The target was a PepSY domain-containing protein from Hyphomicrobiales, and the sequence used may represent a single domain of it.

Target sequence: MPVPRITTALILLGCLVAPGQASLGADRSPRACLTRAEQRDAIAERKAIPLAAAIKLLRERGRRGEVVRADLCKRDDKLVYELTLLGRNGKVARVEIDAGNGEPISGL

The binder was a nanobody (VHH) with this starting sequence: QVQLVESGGGLVQPGRSLRLSCAASGYTLGGGYAAWYRQAPGKQRELVASIDYDGSTKYADSVKGRFTISRDNGKNTVYLQMNSLKPEDTAVYYCNVGSTDYWGQGTQVTVSS

Predicted complex (target, then binder):
Amino acid sequence: MPVPRITTALILLGCLVAPGQASLGADRSPRACLTRAEQRDAIAERKAIPLAAAIKLLRERGRRGEVVRADLCKRDDKLVYELTLLGRNGKVARVEIDAGNGEPISGL
Amino acid sequence: QVQLVESGGGLVQPGRSLRLSCAASGYTLGGGYAAWYRQAPGKQRELVASIDYDGSTKYADSVKGRFTISRDNGKNTVYLQMNSLKPEDTAVYYCNVGSTDYWGQGTQVTVSS
């Protein structure tokens, strides 16, 4: 009793393999980080301390290394500086600082 | 959770002084912005004094020279020293930190003969 089925829907399921990367090369992740104009506004509105002040507080706590990247990003209902530090030994460290008061969030 | 507790208010005669305190818990003041506001009956809440990350201060014109804002990060506390009090200073005084939605319950200051 042959019943040929005509439609073979080839559903390549599970190919959530983003080719290559397509997935984006934005520098890092799709976090909700502020543009430079938004950063200036946040500082002017006193919702964030200036980056230089945050770095100064970090140095006073003994943290060393050159800051090679700094982003101001939203996390929950606060602003966070996400810093990348390069040490003299070539190691990279990430540090997060509450931008409203300059206090470390994670002791990376 | 963040709590701000204002204290130091009371009934005083004109010309006297009071010192208000705002103790924070669950939030570290650090180098963040802090301010005192006040609200008299039937009026809008107004900025009285503020202190910024670098220690610079601002005052409402009506209190300049009489009031001083300061903070002590070791005690996690913001202060408002109020000298030469006038009846017009009668209000509930509130502190605010980081230009956020965190507010204390306020402390009443009444200046009356």
């Amino acid at each position: 009793m042959p019943v040929p089925r005509i439609t073979t829907a080839l559903i390549l399921l599970g190919c959530l393999v983003a080719p290559g990367q397509a997935s984006l090369g934005a520098d890092r992740s799709p976090r909700a980080c502020l543009t430079r104009a938004e950063q200036r506004d946040a500082i002017a509105e006193r919702k964030a301390i200036p980056l230089a002040a945050a770095i100064k507080l970090l140095r006073e706590r003994g943290r060393r290394g050159e800051v090679v990247r700094a982003d101001l990003c939203k996390r929950d209902d606060k602003l966070v500086y996400e810093l990348t530090l390069l040490g003299r030994n070539g190691k990279v460290a990430r540090v997060e600082i509450d931008a409203g008061n300059g206090e470390p969030i994670s002791g990376l | 959770q963040v709590q701000l507790v204002e204290s130091g208010g009371g009934l005083v005669q004109p010309g006297r002084s009071l010192r208000l305190s705002c103790a924070a818990s669950g939030y570290t003041l650090g180098g963040g912005y802090a301010a005192w506001y006040r609200q008299a009956p039937g009026k809008q809440r107004e900025l009285v004094a503020s202190i910024d990350y670098d220690g610079s201060t601002k005052y409402a014109d009506s209190v300049k020279g009489r009031f001083t804002i300061s903070r002590d990060n070791g005690k996690n506390t913001v202060y408002l020293q109020m000298n030469s009090l006038k009846p017009e200073d009668t209000a509930v005084y509130y502190c605010n930190v980081g230009s956020t939605d965190y507010w204390g319950q306020g402390t009443q200051v009444t200046v009356s003969s």

The site on the target comprised a stretch of helix and loop from Ile43 to Leu57, together with Asp98 on a strand and the loop residues Gly100, Asn101 and Glu103. Residues are numbered sequentially along each chain, without an antibody numbering scheme. All structures and binding changes described here were computed, and none was measured.

## Round 1: p.Leu29Ile

With p.Leu29Ile applied, predicted binding to the target was maintained. Leucine at this CDR1 position only grazed target Asn101, and isoleucine did the same. Moving the branch point of so peripheral a side chain apparently mattered little, and the starting design was retained.

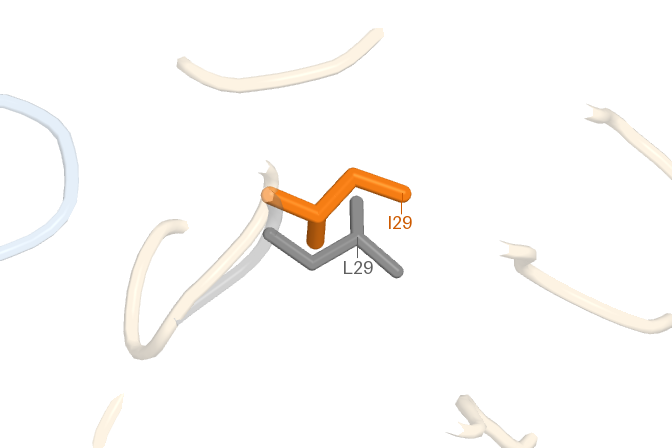
The p.Leu29Ile swap, with the old side chain in gray and the new one in orange; target residues, blue in the close-ups, are too distant to be drawn here. Each close-up shows one of several predicted models, with close polar atoms joined by dashes; the discussion ignores those that don't recur across predictions.

## Round 2: p.Ser99Tyr

The p.Ser99Tyr variant was predicted to bind worse. Ser99 in CDR3 had hydrogen-bonded to the backbone of target Glu45 and rested against target Arg46, whereas the variant could not be placed reliably. Tyrosine carries its hydroxyl much farther out, on a bulky ring that may have fitted poorly here. Serine was kept.

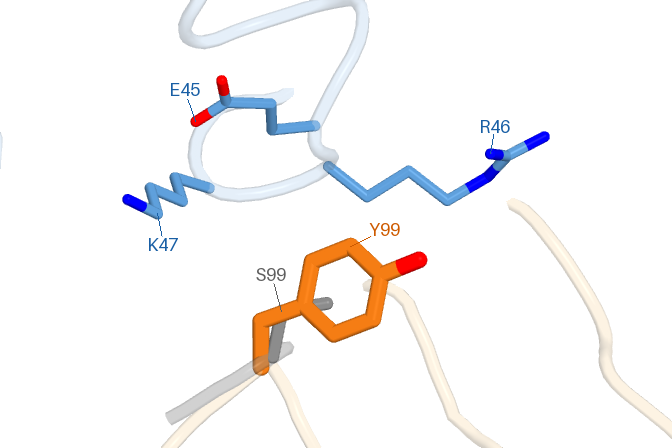
The p.Ser99Tyr swap beside target Glu45, Arg46 and Lys47.

## Round 3: p.Gly98Glu

For p.Gly98Glu, computed binding was lower. Gly98 in CDR3 had lightly touched target Arg46 and Lys47, and the variant gave no dependable model of the complex. Those basic neighbors might seem to invite a carboxylate, but the site also contains acidic residues that could have repelled it. The swap was discarded.

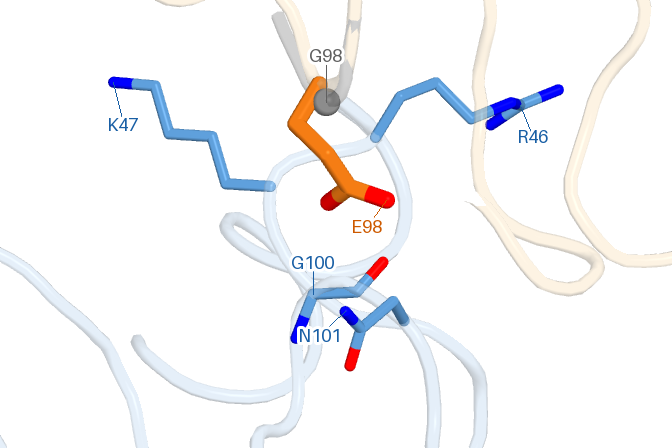
The p.Gly98Glu variant laid onto the earlier pose, with target Arg46, Lys47, Gly100 and Asn101.

## Round 4: p.Tyr53His

Following p.Tyr53His, predicted affinity decreased sharply relative to the best design so far. Tyr53 in CDR2 had lain against target Ile49, Pro50 and Ala53; with histidine, the binding geometry was uncertain. A smaller, more polar ring probably covered this hydrophobic patch less well, and tyrosine stayed.

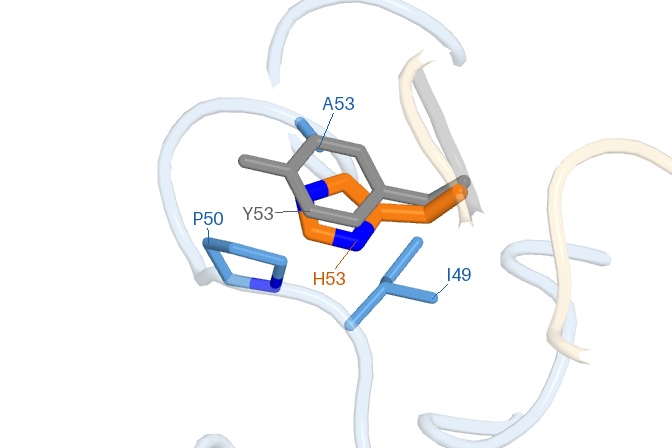
The p.Tyr53His variant superimposed on the earlier pose, with target Ile49, Pro50 and Ala53.

## Round 5: p.Gly31Leu

Variant p.Gly31Leu gave a predicted loss of affinity. Gly31 in CDR1 had formed a backbone-to-backbone hydrogen bond with target Asn101. No reliable arrangement emerged for leucine, so the cause remained unclear, although its branched, nonpolar side chain may have been awkward to accommodate. It was not adopted.

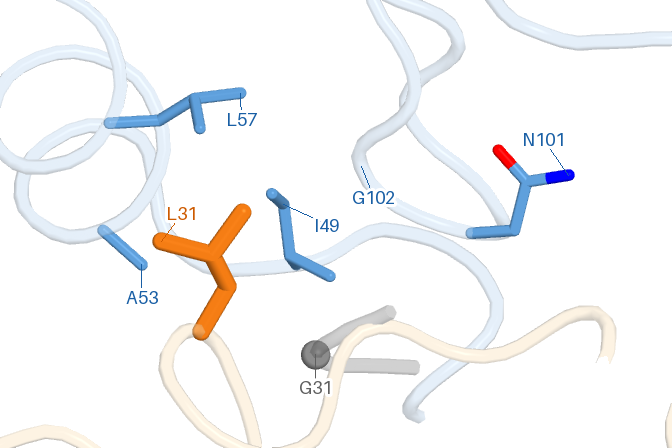
The p.Gly31Leu swap among target Ile49, Ala53, Leu57, Asn101 and Gly102.

## Round 6: p.Gly98Gln

With p.Gly98Gln in place, binding was expected to remain about the same. Glutamine exchanged glycine's marginal contacts with target Arg46 and Lys47 for packing against target Gly100. Tolerance of this neutral amide suggested that charge, more than size, had counted against glutamate. The starting design remained the best design so far.

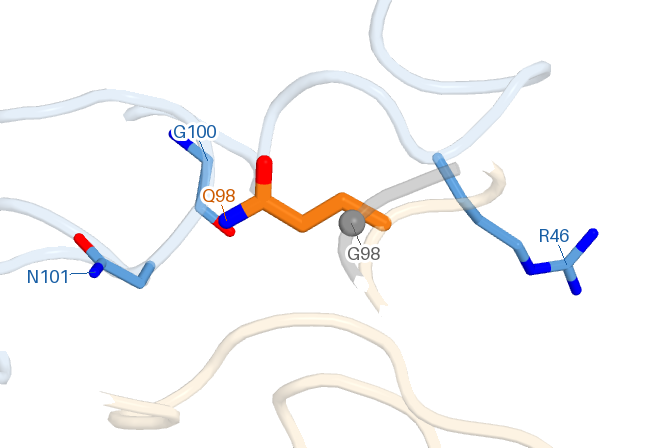
The p.Gly98Gln swap near target Arg46, Gly100 and Asn101.

## Round 7: p.Gly31Arg

For the p.Gly31Arg variant, the modelled interface bound better. Arginine preserved glycine's backbone hydrogen bond with target Asn101 and added packing against target Leu57. Its long, flexible stem can lie on a hydrophobic surface while the charged tip stays solvated, which may explain why it fared differently from leucine. The swap was carried forward.

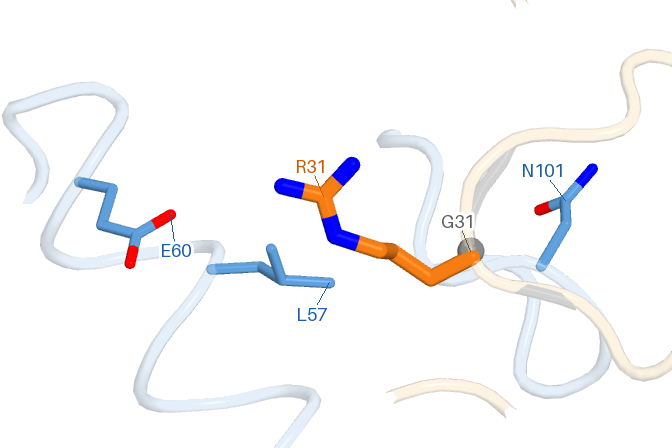
The p.Gly31Arg swap, with the old binder laid onto the new pose beside target Leu57, Glu60 and Asn101.

## Round 8: p.Gly98Asn

For p.Gly98Asn, predicted binding was higher. Glycine had brushed target Arg46 and Lys47, and asparagine made similarly faint contact with target Arg46 and Gly100. Elsewhere, however, binder Tyr27 came to rest against target Asn101. The local contacts did not explain the gain, which may have arisen indirectly from how the loops settled. Asn98 joined Arg31 in the best design so far.

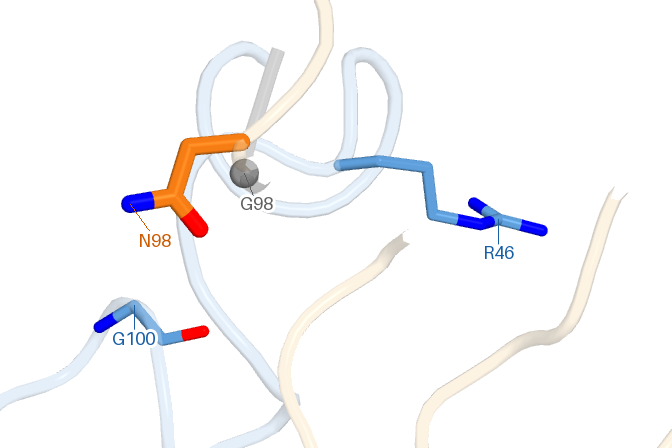
The p.Gly98Asn swap with target Arg46 and Gly100.

## Round 9: p.Tyr33Val

After p.Tyr33Val, computed affinity fell far below that of the best design so far. Both residues at this CDR1 position packed against target Arg46, so the partner itself had not changed. An aromatic ring, however, can offer arginine a broad face and a cation–π interaction, and valine's lack of either may account for the drop. Tyr33 was retained.

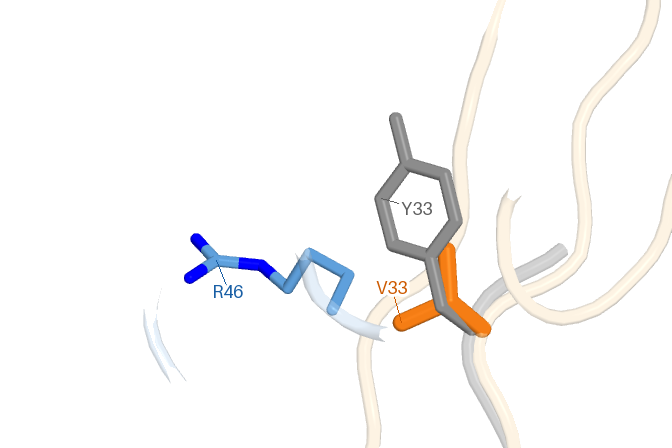
The p.Tyr33Val swap next to target Arg46.

## Round 10: p.Asn98Asp

Variant p.Asn98Asp brought a large predicted loss of affinity. Asparagine had sat at the edge of target Arg46 and Gly100, while the aspartate variant could not be positioned with confidence. The two side chains are nearly identical in size, so the result pointed, as glutamate had, to unfavorable negative charge, perhaps because of target Glu45 or target Asp98. The binder kept Asn98.

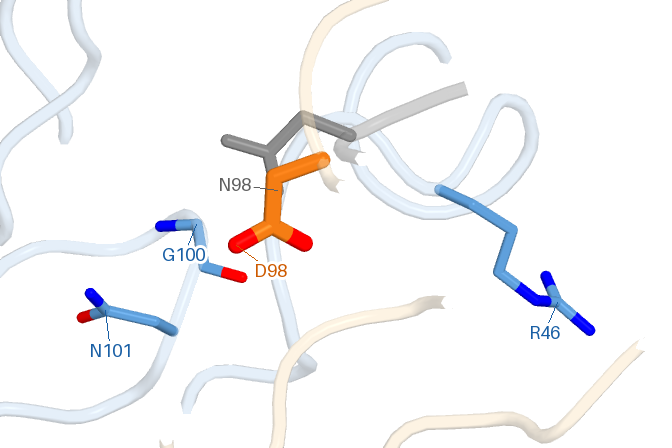
The p.Asn98Asp variant laid onto the earlier pose, with target Arg46, Gly100 and Asn101.

## Round 11: p.Ser99Tyr

With p.Ser99Tyr applied to the binder now carrying Arg31 and Asn98, predicted binding was again reduced. In this background serine only skimmed target Arg46 and Lys47, whereas tyrosine pressed against target Lys47 and Gly100. The added packing presumably did not repay the cost of accommodating the ring, and the swap was set aside.

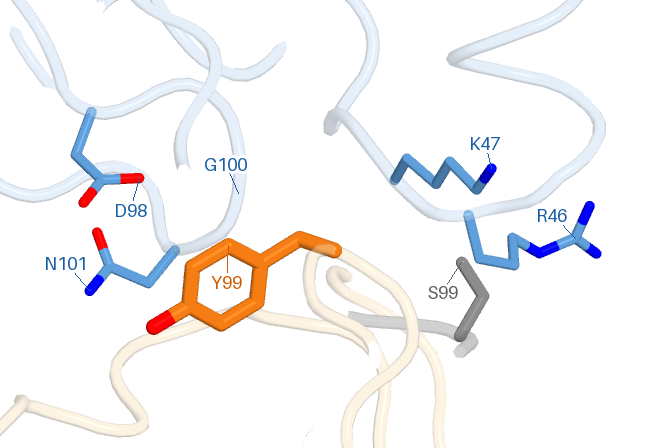
The p.Ser99Tyr swap, with the old binder laid onto the new pose near target Arg46, Lys47, Asp98, Gly100 and Asn101.

## Round 12: p.Asn98Ile

The p.Asn98Ile variant was modelled as binding worse. Isoleucine replaced asparagine's light contacts with target Arg46 and Gly100 by firmer packing against that arginine, and binder Arg31 gained a salt bridge to target Glu60. These apparent gains left the decline unexplained, though a nonpolar, β-branched residue may have suited the loop less well than an amide. Asparagine stayed.

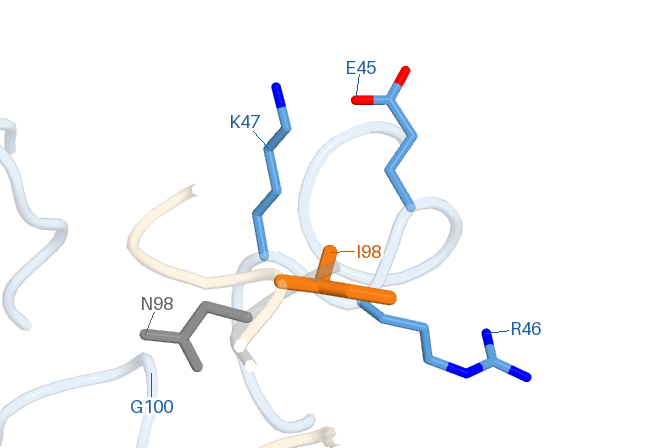
The p.Asn98Ile swap among target Glu45, Arg46, Lys47 and Gly100.

## Round 13: p.Tyr33Arg + p.Tyr102Trp

For p.Tyr33Arg + p.Tyr102Trp, computed binding was lower. Binder Arg33 still lay against target Arg46, but put a like charge where an aromatic ring had been. In CDR3, Trp102 made the same glancing contact with target Asp77 as tyrosine had. Position 33 seemed the likelier cause, although neither swap was tested alone, and both were dropped.

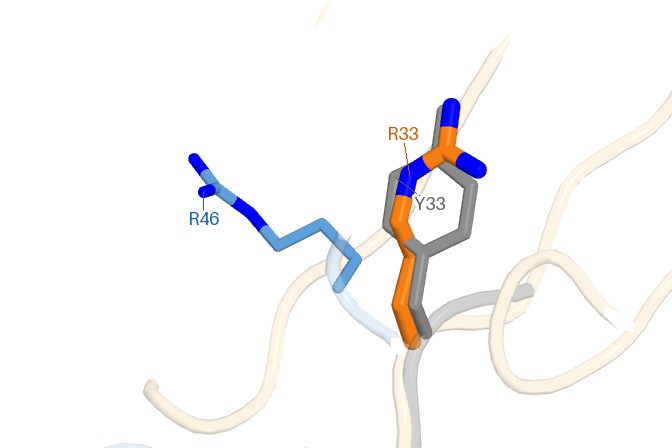
The p.Tyr33Arg swap beside target Arg46.

## Round 14: p.Asp52Trp + p.Thr100Ile

Following p.Asp52Trp + p.Thr100Ile, predicted affinity increased over the best design so far. Asp52 in CDR2 had packed against target Arg46 and formed a salt bridge with it. Tryptophan gave up that bridge but spread across target Ile43, Arg46 and Pro50. Position 100 in CDR3 made no persistent target contact as either threonine or isoleucine. Broader nonpolar coverage by the indole was a plausible explanation, but the gain could be credited only to the pair. Both swaps were carried forward.

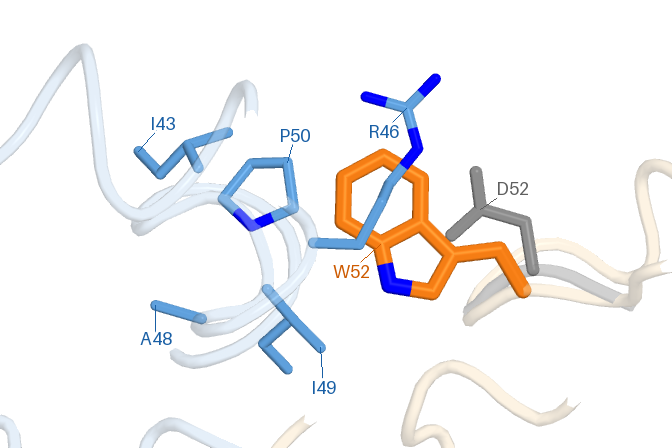
The p.Asp52Trp swap with target Ile43, Arg46, Ala48, Ile49 and Pro50.

## Round 15: p.Tyr53Asn

Variant p.Tyr53Asn led to a steep loss of predicted affinity. Tyrosine had covered target Ile49, Pro50 and Ala53, and no trustworthy complex was obtained with asparagine. As with histidine, a smaller polar side chain appeared to be a poor match for this nonpolar surface. The swap was rejected.

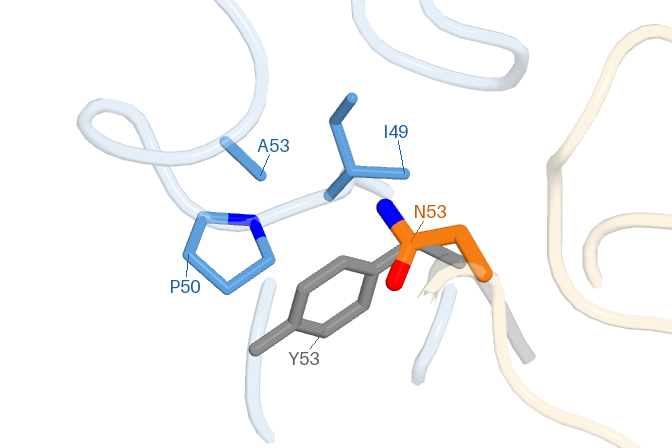
The p.Tyr53Asn variant superimposed on the earlier pose, with target Ile49, Pro50 and Ala53.

## Round 16: p.Tyr53Ile

With p.Tyr53Ile introduced, expected binding was greatly reduced. Isoleucine kept tyrosine's contacts with target Ile49 and Ala53 but not with Pro50, and the neighboring binder Trp52 lost its packing against target Ile43. Hydrophobicity alone therefore seemed insufficient: the tyrosine ring may both span the patch and help to seat the tryptophan. Tyr53 was kept.

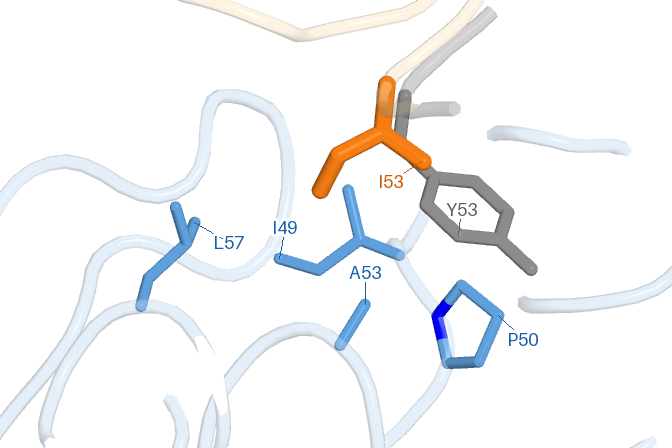
The p.Tyr53Ile swap facing target Ile49, Pro50, Ala53 and Leu57.

## Round 17: p.Thr28Ile

The p.Thr28Ile variant was predicted to bind about as well as the best design so far. Like threonine, isoleucine at this CDR1 position hydrogen-bonded through its backbone to target Asn101 and leaned on target Glu103. Neither contact appeared to need the threonine hydroxyl. With no clear gain, the swap was not taken up.

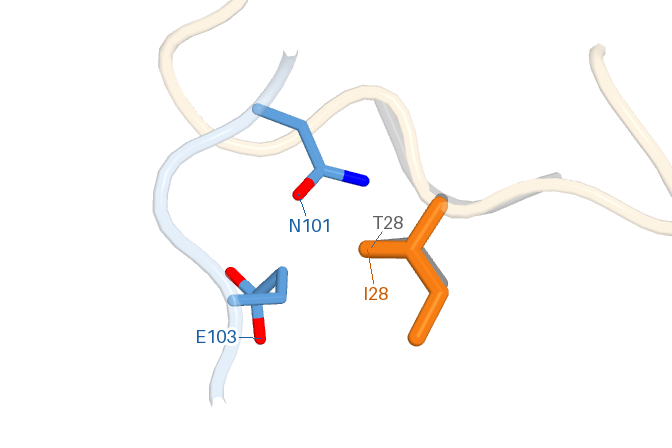
The p.Thr28Ile swap beside target Asn101 and Glu103.

## Round 18: p.Thr28Leu + p.Ser99Trp

For p.Thr28Leu + p.Ser99Trp, computed binding was much lower. Binder Leu28 preserved threonine's contacts with target Asn101 and Glu103. Binder Ser99 had rested against target Gly100, whereas tryptophan reached target Pro2, Pro4, Glu45, Arg46 and Lys47 and hydrogen-bonded to the backbones of that glutamate and arginine. The binder also shifted on the target, so these contacts may have reflected displacement by a bulky ring. That reading agreed with the tyrosine results at position 99, but the two swaps were not separated. Neither was kept.

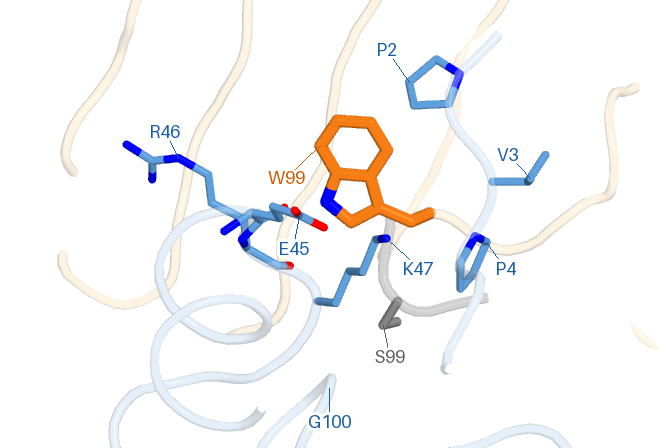
The p.Ser99Trp swap with target Pro2, Val3, Pro4, Glu45, Arg46, Lys47 and Gly100.

## The resulting design and the preferences of the site

The best design overall was that of round 14, which carried p.Gly31Arg + p.Asp52Trp + p.Gly98Asn + p.Thr100Ile. It was predicted to bind far better than the starting nanobody, and its interface was modelled with confidence.

Final sequence: QVQLVESGGGLVQPGRSLRLSCAASGYTLGRGYAAWYRQAPGKQRELVASIWYDGSTKYADSVKGRFTISRDNGKNTVYLQMNSLKPEDTAVYYCNVNSIDYWGQGTQVTVSS

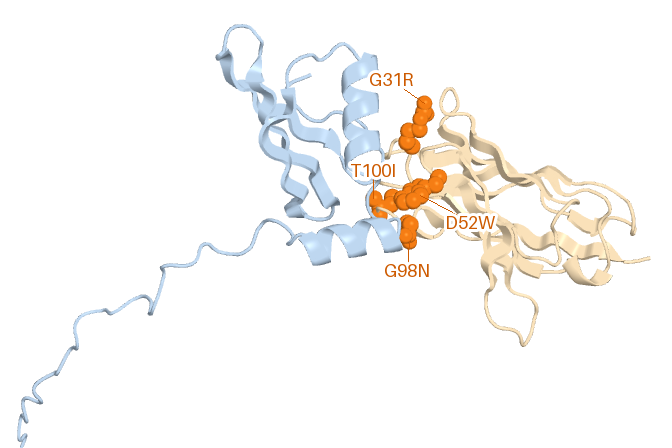
The whole final complex, with the target in pale blue, the binder in pale orange and the side chains that differ from the start as orange spheres.

The predictions favored a binder that met the target surface from Ile43 to Ala53 with aromatic side chains. Binder Tyr53 covered target Ile49, Pro50 and Ala53, and binder Tyr33 lay against target Arg46. Binder Trp52, favored in combination with Ile100, extended this coverage to target Ile43 despite the loss of a salt bridge.

On the other part of the site, CDR1 held target Asn101 through Tyr27 and the backbones of positions 28 and 31. Arginine, which reached target Leu57, was preferred at binder position 31, while positions 28 and 29 tolerated isoleucine. In CDR3 the predictions favored small, neutral, polar residues: in the final model, binder Asn98 hydrogen-bonded to the backbone of target Glu45, and binder Ser99 sat against target Gly100.

The binder changes to avoid, on these predictions, were replacement of Tyr33 or Tyr53, leucine at position 31, an acidic residue or isoleucine at position 98, and a large ring at position 99, even where it appeared to add contacts.